The target is a restriction endonuclease, an enzyme that cuts DNA at specific sequences.

Target sequence: MYRTADELDWEFLGNPGKTAQYRRWFDDPDIGGELRRFASDQDVRVWIKDVPMKEYARAQEGIGNFVPYVRRRFRGADEVVQFFCGAGWSVVPDTVEGKPNHCLATDGNATRYICWGKAGVLKDLIWAALNEAIDSPTRPGIVITTRDGETIPQHVRERHTQLANHCGVDLDHLHRSMIDNPDLTTMP

The binder is a nanobody that starts as: QVQLVESGGGMVQPGGSLRLSCAASGFTFSKHYMSWVRRAPGKGPEWVSYISNDSSNILYADSVKGRFTISRDNAKNTLYLQMNSLKPEDTALYYCARVDFIDTLQIYWGQGTQVTVSS

The predicted pose of the binder on its target:
Amino acid sequence: MYRTADELDWEFLGNPGKTAQYRRWFDDPDIGGELRRFASDQDVRVWIKDVPMKEYARAQEGIGNFVPYVRRRFRGADEVVQFFCGAGWSVVPDTVEGKPNHCLATDGNATRYICWGKAGVLKDLIWAALNEAIDSPTRPGIVITTRDGETIPQHVRERHTQLANHCGVDLDHLHRSMIDNPDLTTMP
Amino acid sequence: QVQLVESGGGMVQPGGSLRLSCAASGFTFSKHYMSWVRRAPGKGPEWVSYISNDSSNILYADSVKGRFTISRDNAKNTLYLQMNSLKPEDTALYYCARVDFIDTLQIYWGQGTQVTVSS
């Protein structure tokens, strides 16, 4: 459930998309199917929404035991900004938005546009960065993110960097497991 | 190994009360979400109540709302079910369950404690 919600970018998923996904979980033999052995259809629908997905929302806010298993709402943006801009930089409040995921970052003196997403949305990231560069004196940043079980071959990562450099934007790659595994955050 | 041991069942008259307990061991109780499930004679299992690890999220089946209260004591690794205004239809074997749902649903069961409500 939680991996699927993270992959769907749940906090930016519209109500029709959420409704379709709740139906898929209800129909899933290993989730809704197991629960229907113990509860009515209505109780199962209520349970899925009010138990696991309520705890997902809490974990996105940094609350409860499921924090390590979900994409943090603030930690997602904070993680990207700290990775890309460095420890003196923070997310500008109320600037985190989706489609594509982006925010403004600041060190107290300068402000910078940062957008991020999977490699499959790189066209949208470049488009958003170039639109921002028209109106901003600072170079935009792009962060391509991966999760556990995803790898991007070296030659593809190099191609991403070449494309960004050609467009006058900065780009790097962040593997999510670095944040979910503290040992991976230790520098060589 | 996950171990869940229920107690506090027995015979009671309609309108009576019972308090069930579940002693948990073999895992960090305060990190896990817990449930009560019951099985009436000749019927399949029926979910009764749910409680989050910190008791901030509590849910009841419609059939027990207002009569049953789930609680937990994380210091004692114990789950409770206070059952008031008991009815003959509450007669069942009551199970304590640990519910894991991060990737897939997984449920760990106790042996159950019998509750019998009759005149």
């Amino acid at each position: 459930m939680y991996r699927t919600a993270d992959e769907l970018d749940w906090e930016f998923l519209g109500n029709p998309g959420k409704t379709a996904q709740y139906r898929r979980w209800f129909d899933d033999p290993d989730i809704g199917g197991e629960l229907r052995r113990f509860a009515s259809d209505q109780d199962v629908r209520v349970w899925i929404k009010d138990v696991p997905m309520k705890e997902y929302a809490r974990a996105q806010e940094g609350i409860g035991n499921f924090v390590p298993y979900v994409r943090r709402r603030f930690r997602g943006a904070d993680e990207v900004v700290q990775f890309f801009c460095g420890a003196g930089w923070s997310v500008v409040p109320d600037t985190v938005e989706g489609k594509p995921n982006h925010c403004l970052a600041t060190d107290g003196n300068a402000t910078r546009y940062i957008c991020w997403g999977k490699a499959g949305v790189l066209k949208d990231l470049i488009w958003a960065a170039l639109n921002e560069a028209i109106d901003s004196p600072t170079r935009p940043g792009i962060v391509i993110t991966t999760r556990d079980g995803e790898t991007i071959p070296q030659h593809v990562r190099e191609r991403h960097t070449q494309l960004a450099n050609h467009c006058g934007v900065d780009l790097d790659h962040l593997h999510r497991s670095m944040i979910d595994n503290p040992d991976l955050t230790t520098m060589p | 190994q996950v171990q869940l041991v229920e107690s506090g069942g027995g015979m009671v008259q309609p309108g009576g009360s019972l308090r069930l307990s579940c002693a948990a061991s073999g895992f960090t109780f305060s990190k896990h979400y817990m449930s009560w499930v019951r099985r009436a004679p000749g019927k399949g299992p029926e979910w009764v109540s749910y409680i989050s690890n910190d008791s901030s999220n509590i849910l009841y089946a419609d059939s027990v709302k207002g009569r049953f209260t789930i609680s937990r004591d994380n210091a004692k690794n114990t789950l409770y079910l206070q059952m008031n205004s008991l009815k003959p239809e509450d007669t069942a074997l009551y199970y304590c369950a640990r519910v894991d749902f991060i990737d897939t649903l997984q449920i760990y069961w106790g042996q159950g404690t019998q509750v019998t409500v009759s005149s």

The site is largely helical. It includes target L35, F38, W47 and V51, the charged D50, E55 and R58, and the loop residues N65 and F66. Nanobody positions are numbered sequentially, and each variant is compared with the incumbent, the best design so far. All structures and outcomes here are computed rather than measured, so real binding may differ.

Binding with V99W and L105H is predicted to worsen. In the incumbent, these CDR3 residues rest on target W47 and L35 respectively. The variant has no reliable pose, but extra bulk and polarity may suit this hydrophobic patch poorly.

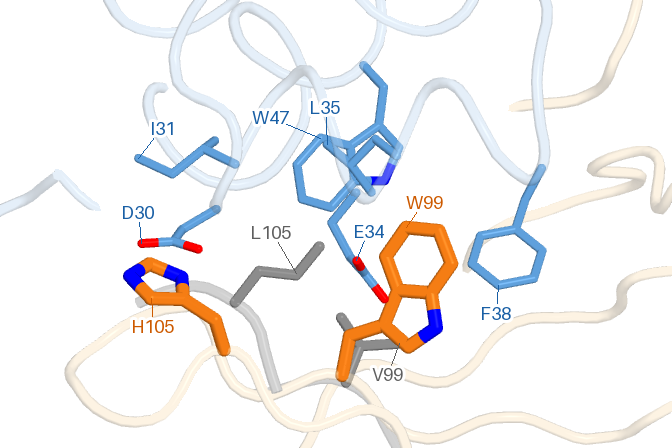
V99W and L105H near target L35 and W47, with old side chains gray, new ones orange and target residues blue. These views use one predicted model apiece and draw its polar contacts as dashes; the description keeps to bonds found in a majority of the models.

For binding to the target, F101R with I102Y is predicted to be detrimental. Binder F101 nestles among target Y2, W47, V51, P52 and F66, while its CDR3 neighbour I102 meets target F66 and Y69. The new contacts are uncertain, though burying arginine's charge there would probably be costly.

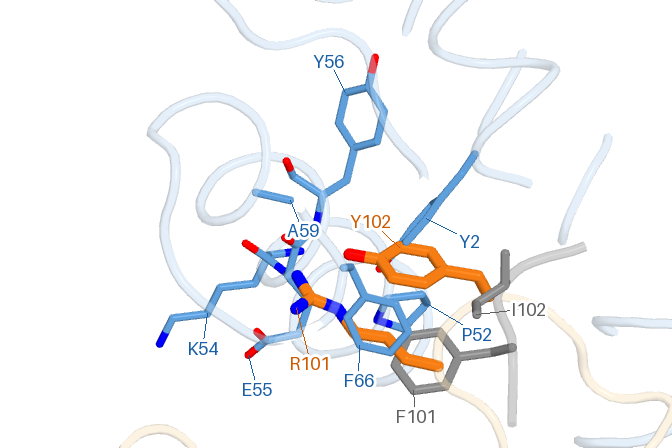
F101R and I102Y overlaid on the earlier pose, near target Y2, P52 and F66.

Predicted binding strength for the L59V, F101M variant is lower than for the incumbent. Binder L59, in CDR2, only grazes target D50 and V51. Methionine keeps position 101 hydrophobic but gives up the flat ring, a possible cause that the unresolved pose cannot confirm.

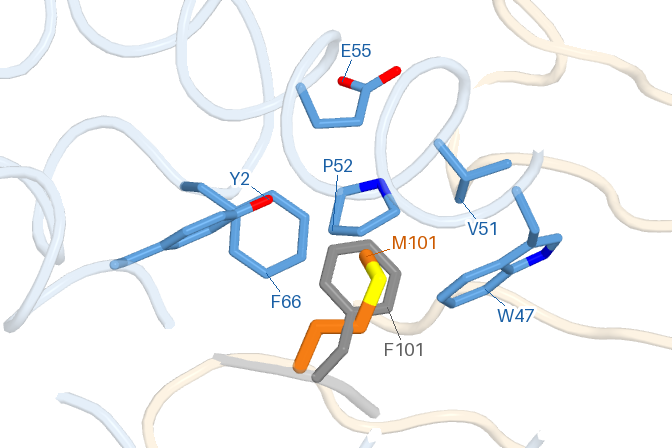
F101M among target Y2, W47, V51 and F66.

For N57H with L105Q, the model expects binding to fall. Binder N57, in CDR2, hydrogen bonds to the backbone of target D50. The variant cannot be placed reliably, but histidine may miss that bond, and glutamine is a polar partner for target L35.

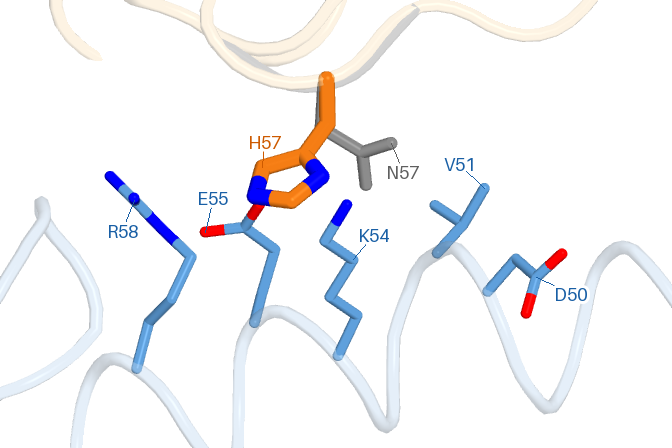
N57H overlaid on the earlier pose, near target D50 and K54.

Binding with N57D and I102D is expected to worsen. No dependable pose emerges. Aspartate cannot donate asparagine's hydrogen bond to target D50, and at binder position 102 it would set a charge against aromatic rings.

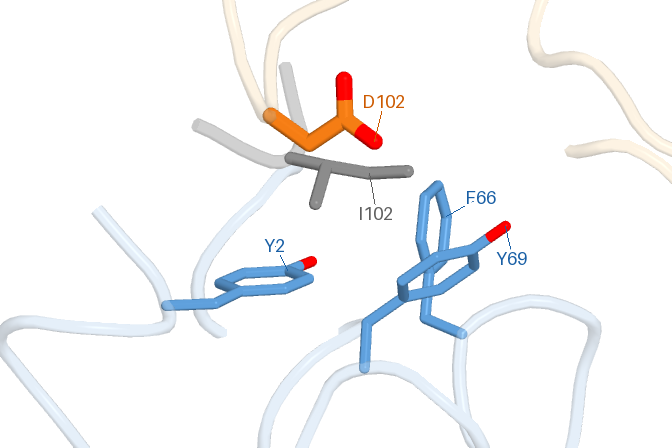
I102D overlaid on the earlier pose, near target Y2, F66 and Y69.

For modelled binding, N57T with F101N is detrimental. The new geometry is unclear, but threonine may not reach target D50, and a small, polar asparagine would probably underfill the pocket around binder F101.

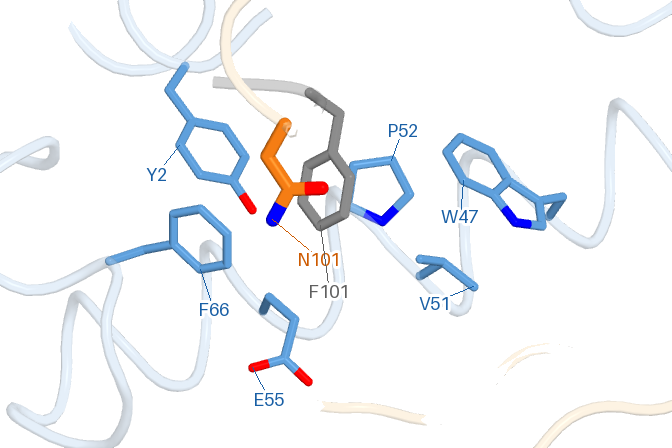
F101N overlaid on the earlier pose, near target W47, V51 and F66.

Computed binding strength for the S30H, F101Y variant is below the incumbent's. Binder S30, in CDR1, merely brushes target N65. The pocket at binder 101 may resist even an added hydroxyl, although the partner mutation and an uncertain pose leave this open.

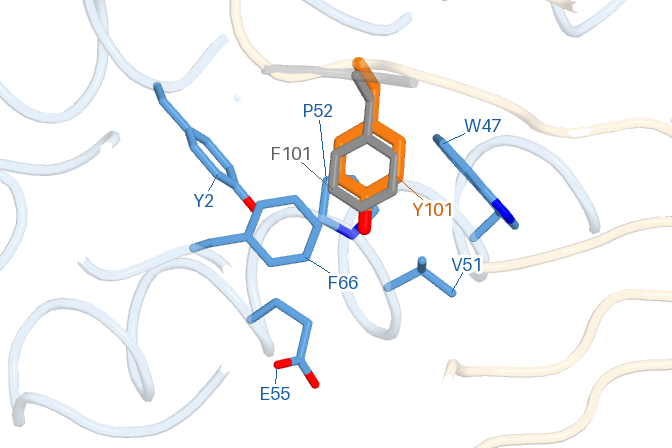
F101Y among target Y2, W47, P52 and F66.

For N53S with L105R, the model expects weaker binding. Binder N53, in CDR2, makes only glancing contact with target N65. The variant's placement is unsettled, but arginine seems a poor substitute for leucine against the nonpolar target L35.

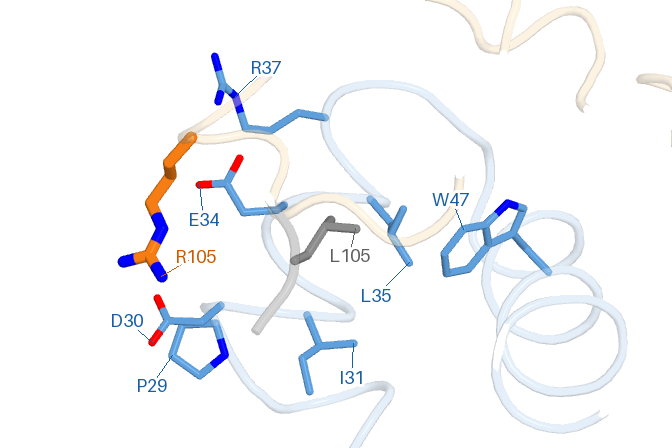
L105R overlaid on the earlier pose, near target I31, E34 and L35.

Binding with N53V and L59K worsens in the prediction. Both original residues touch the target only lightly, and the variant has no trustworthy pose, so the contacts do not explain the loss.

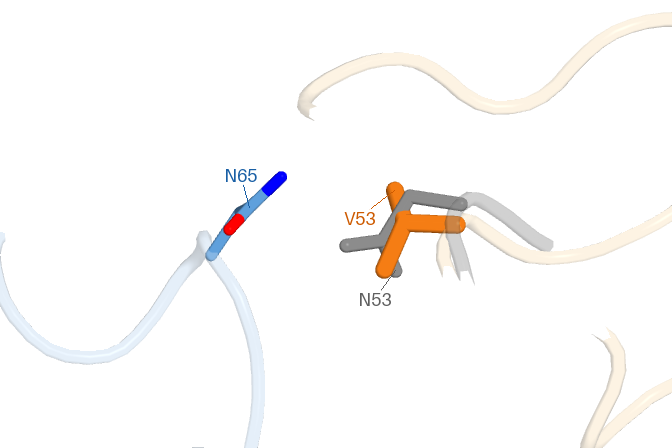
N53V overlaid on the earlier pose, beside target N65.

For binding to the target, K31N with L105I is predicted to be beneficial. In CDR1, N31 hydrogen bonds to target N65, which lysine only skimmed. Binder I105 keeps target L35, adds I31, E34 and W47, and forms a backbone hydrogen bond with target D30, against which binder T104 now rests. Isoleucine branches closer to the backbone than leucine and may fit this patch better, though either mutation could contribute. Both are carried forward.

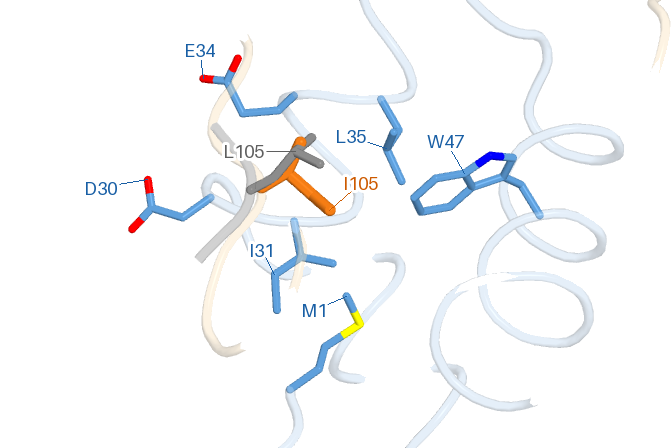
L105I among target D30, I31, E34, L35 and W47.

Predicted binding strength for the I102M, T104M variant is lower than for the new incumbent. Binder M102 reaches target M187 but loses its packing and backbone bond with target Y2. Binder M104 loosens from target D30, and binder D103 loses its backbone bond to target M1. New CDR2 contacts with target D50 and R58 apparently do not compensate.

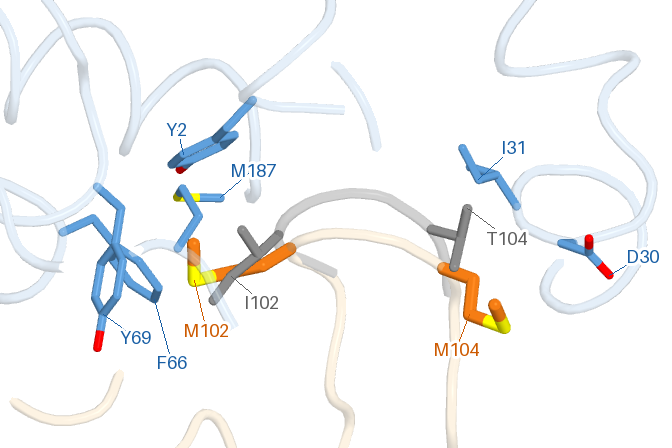
I102M and T104M near target Y2, D30, Y69 and M187.

For N31K with Q106K, the model expects binding to rise. Restoring binder K31 gives up the hydrogen bond to target N65, and binder F101 slips off target Y2. Position 106, in CDR3, has no lasting target contact before or after. The contacts do not explain the gain, but this variant becomes the incumbent.

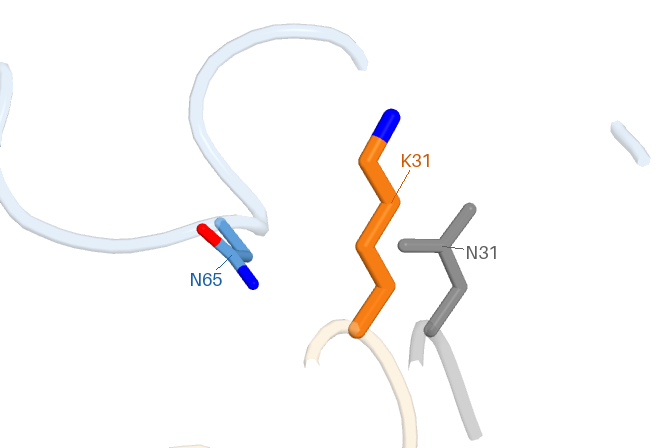
N31K beside target N65.

Binding with K31Q and Y33F is predicted to hold. Binder Q31 drops a faint contact with target N65. Also in CDR1, F33 loses tyrosine's hydrogen bond to target E55 yet still lies against target V51, E55 and F66, suggesting that the ring matters more than the hydroxyl. The incumbent stays.

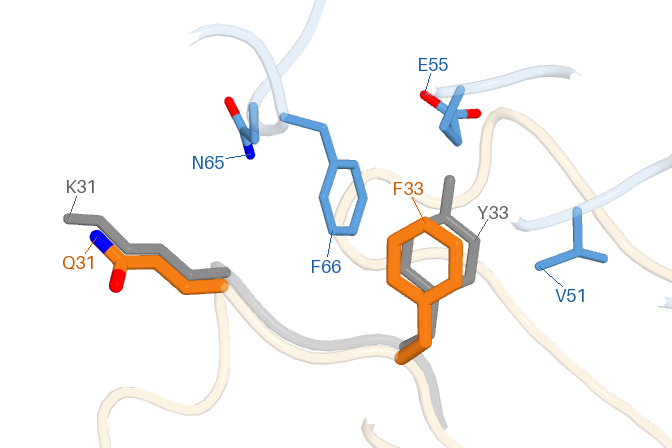
K31Q and Y33F near target V51, E55, N65 and F66.

For modelled binding, V99T with I102R is strongly detrimental. Binder R102 keeps its backbone bonds and hydrogen bonds to target Y69, but stops packing against target Y2 and M187. Binder positions 99 and 101 both lose target W47, though F101 regains target Y2. An eroded hydrophobic centre is the likely cost.

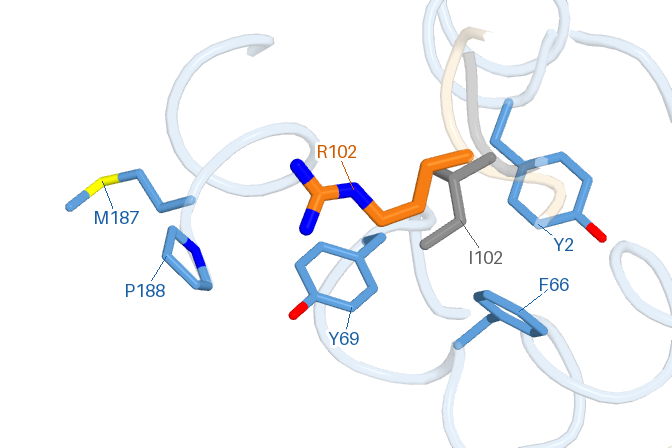
I102R near target Y2, F66, Y69 and M187.

Computed binding strength for the I102R, D103W variant is below the incumbent's. Arginine again bonds to target Y69 and loses M187, this time also losing the backbone bond to target M1. Binder W103 leans on target R3 and Y69 but forfeits aspartate's salt bridge and hydrogen bond to R3. Added packing from binder N57 and F101 seems insufficient to offset these losses.

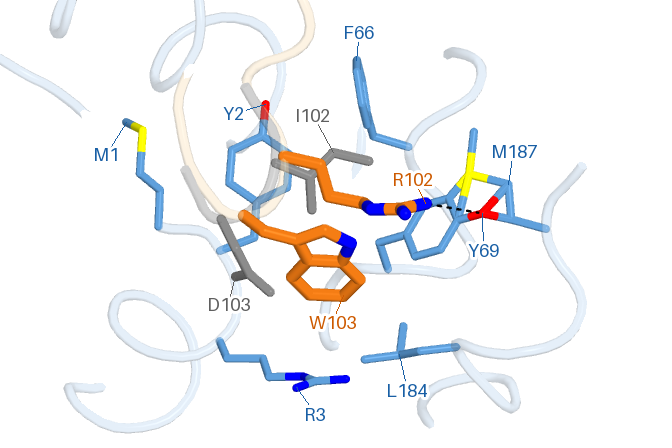
I102R and D103W near target M1, Y2, R3 and Y69.

For N53Y with I102L, the model expects stronger binding. Where binder N53 met only target N65, tyrosine spans target E55, N65 and F66, hydrogen bonding to E55 and the backbone of N65. Binder L102 keeps isoleucine's packing partners but loses the backbone bond to target M1, while binder L59 and F101 pick up target V51 and Y2 respectively. Tyrosine's reach is a plausible explanation, although it is not tested alone. Both mutations are kept.

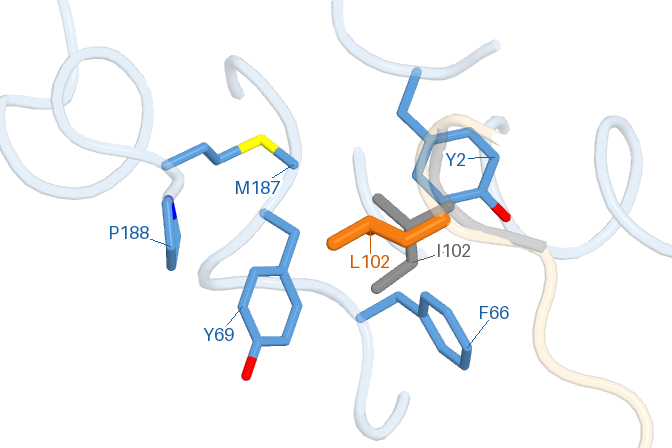
I102L near target Y2, F66, Y69 and M187.

Binding with I105T and I107L is predicted to worsen sharply. In the incumbent, I105 fills the patch around target I31, L35 and W47, and binder I107, also in CDR3, lies against target F38. The variant has no reliable pose, but smaller, polar threonine may leave that patch poorly covered.

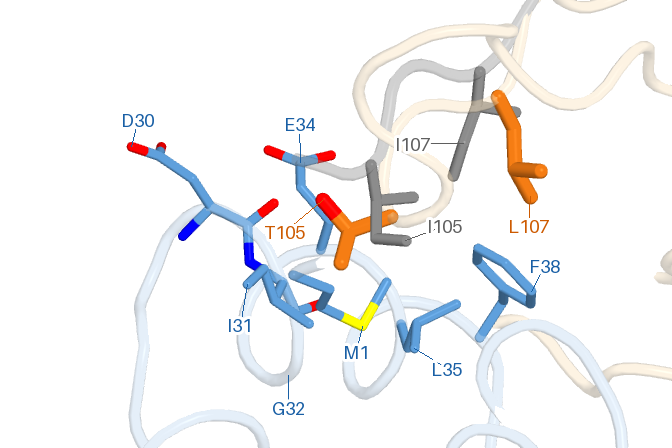
I105T and I107L overlaid on the earlier pose, near target I31, L35 and F38.

For binding to the target, Y53R with I107L is expected to be highly detrimental. Binder R53 retains only packing against target N65. Binder D54 loses its salt bridge to target R58, and binder L59 leaves target V51. Since binder L107 still meets target F38, the contacts point toward position 53, but I107L appears in this variant and the previous one and cannot be cleared.

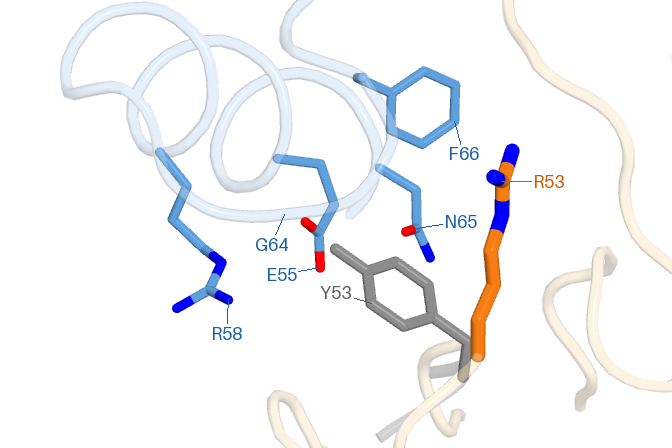
Y53R near target E55, R58, N65 and F66.

The best design overall carries N53Y, I102L, L105I and Q106K. It is predicted to bind far better than the start, with moderate confidence in its modelled interface.

Final sequence: QVQLVESGGGMVQPGGSLRLSCAASGFTFSKHYMSWVRRAPGKGPEWVSYISYDSSNILYADSVKGRFTISRDNAKNTLYLQMNSLKPEDTALYYCARVDFLDTIKIYWGQGTQVTVSS

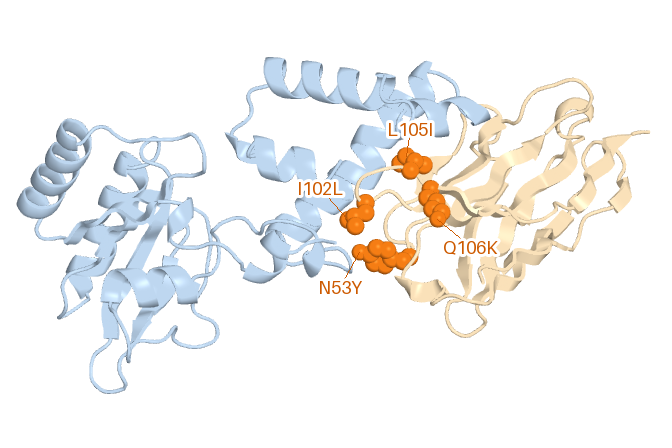
The final complex, with the target pale blue, the binder pale orange and side chains that differ from the start as orange spheres.

The predictions favor a hydrophobic CDR3 at the centre of this interface. That means binder V99 against target W47, phenylalanine at 101 in the largely aromatic pocket, leucine or isoleucine at 102 against target Y2, F66 and Y69, and isoleucine at 105 beside target I31 and L35. Backbone hydrogen bonds fasten this loop to target M1, Y2 and D30, while binder I107 and framework residues V37, P45, W47 and W109 gather around target F38.

Around that centre, they favor an aromatic ring at binder 33, tyrosine at 53, asparagine at 57, and aspartates at 54 and 103 to pair with target R58 and R3. Binder K106 is retained without a clear structural role. Because the mutations come in pairs, individual effects remain inferences, but the predictions argue against replacing binder F101 or putting polar or charged side chains at binder 99, 102 or 105.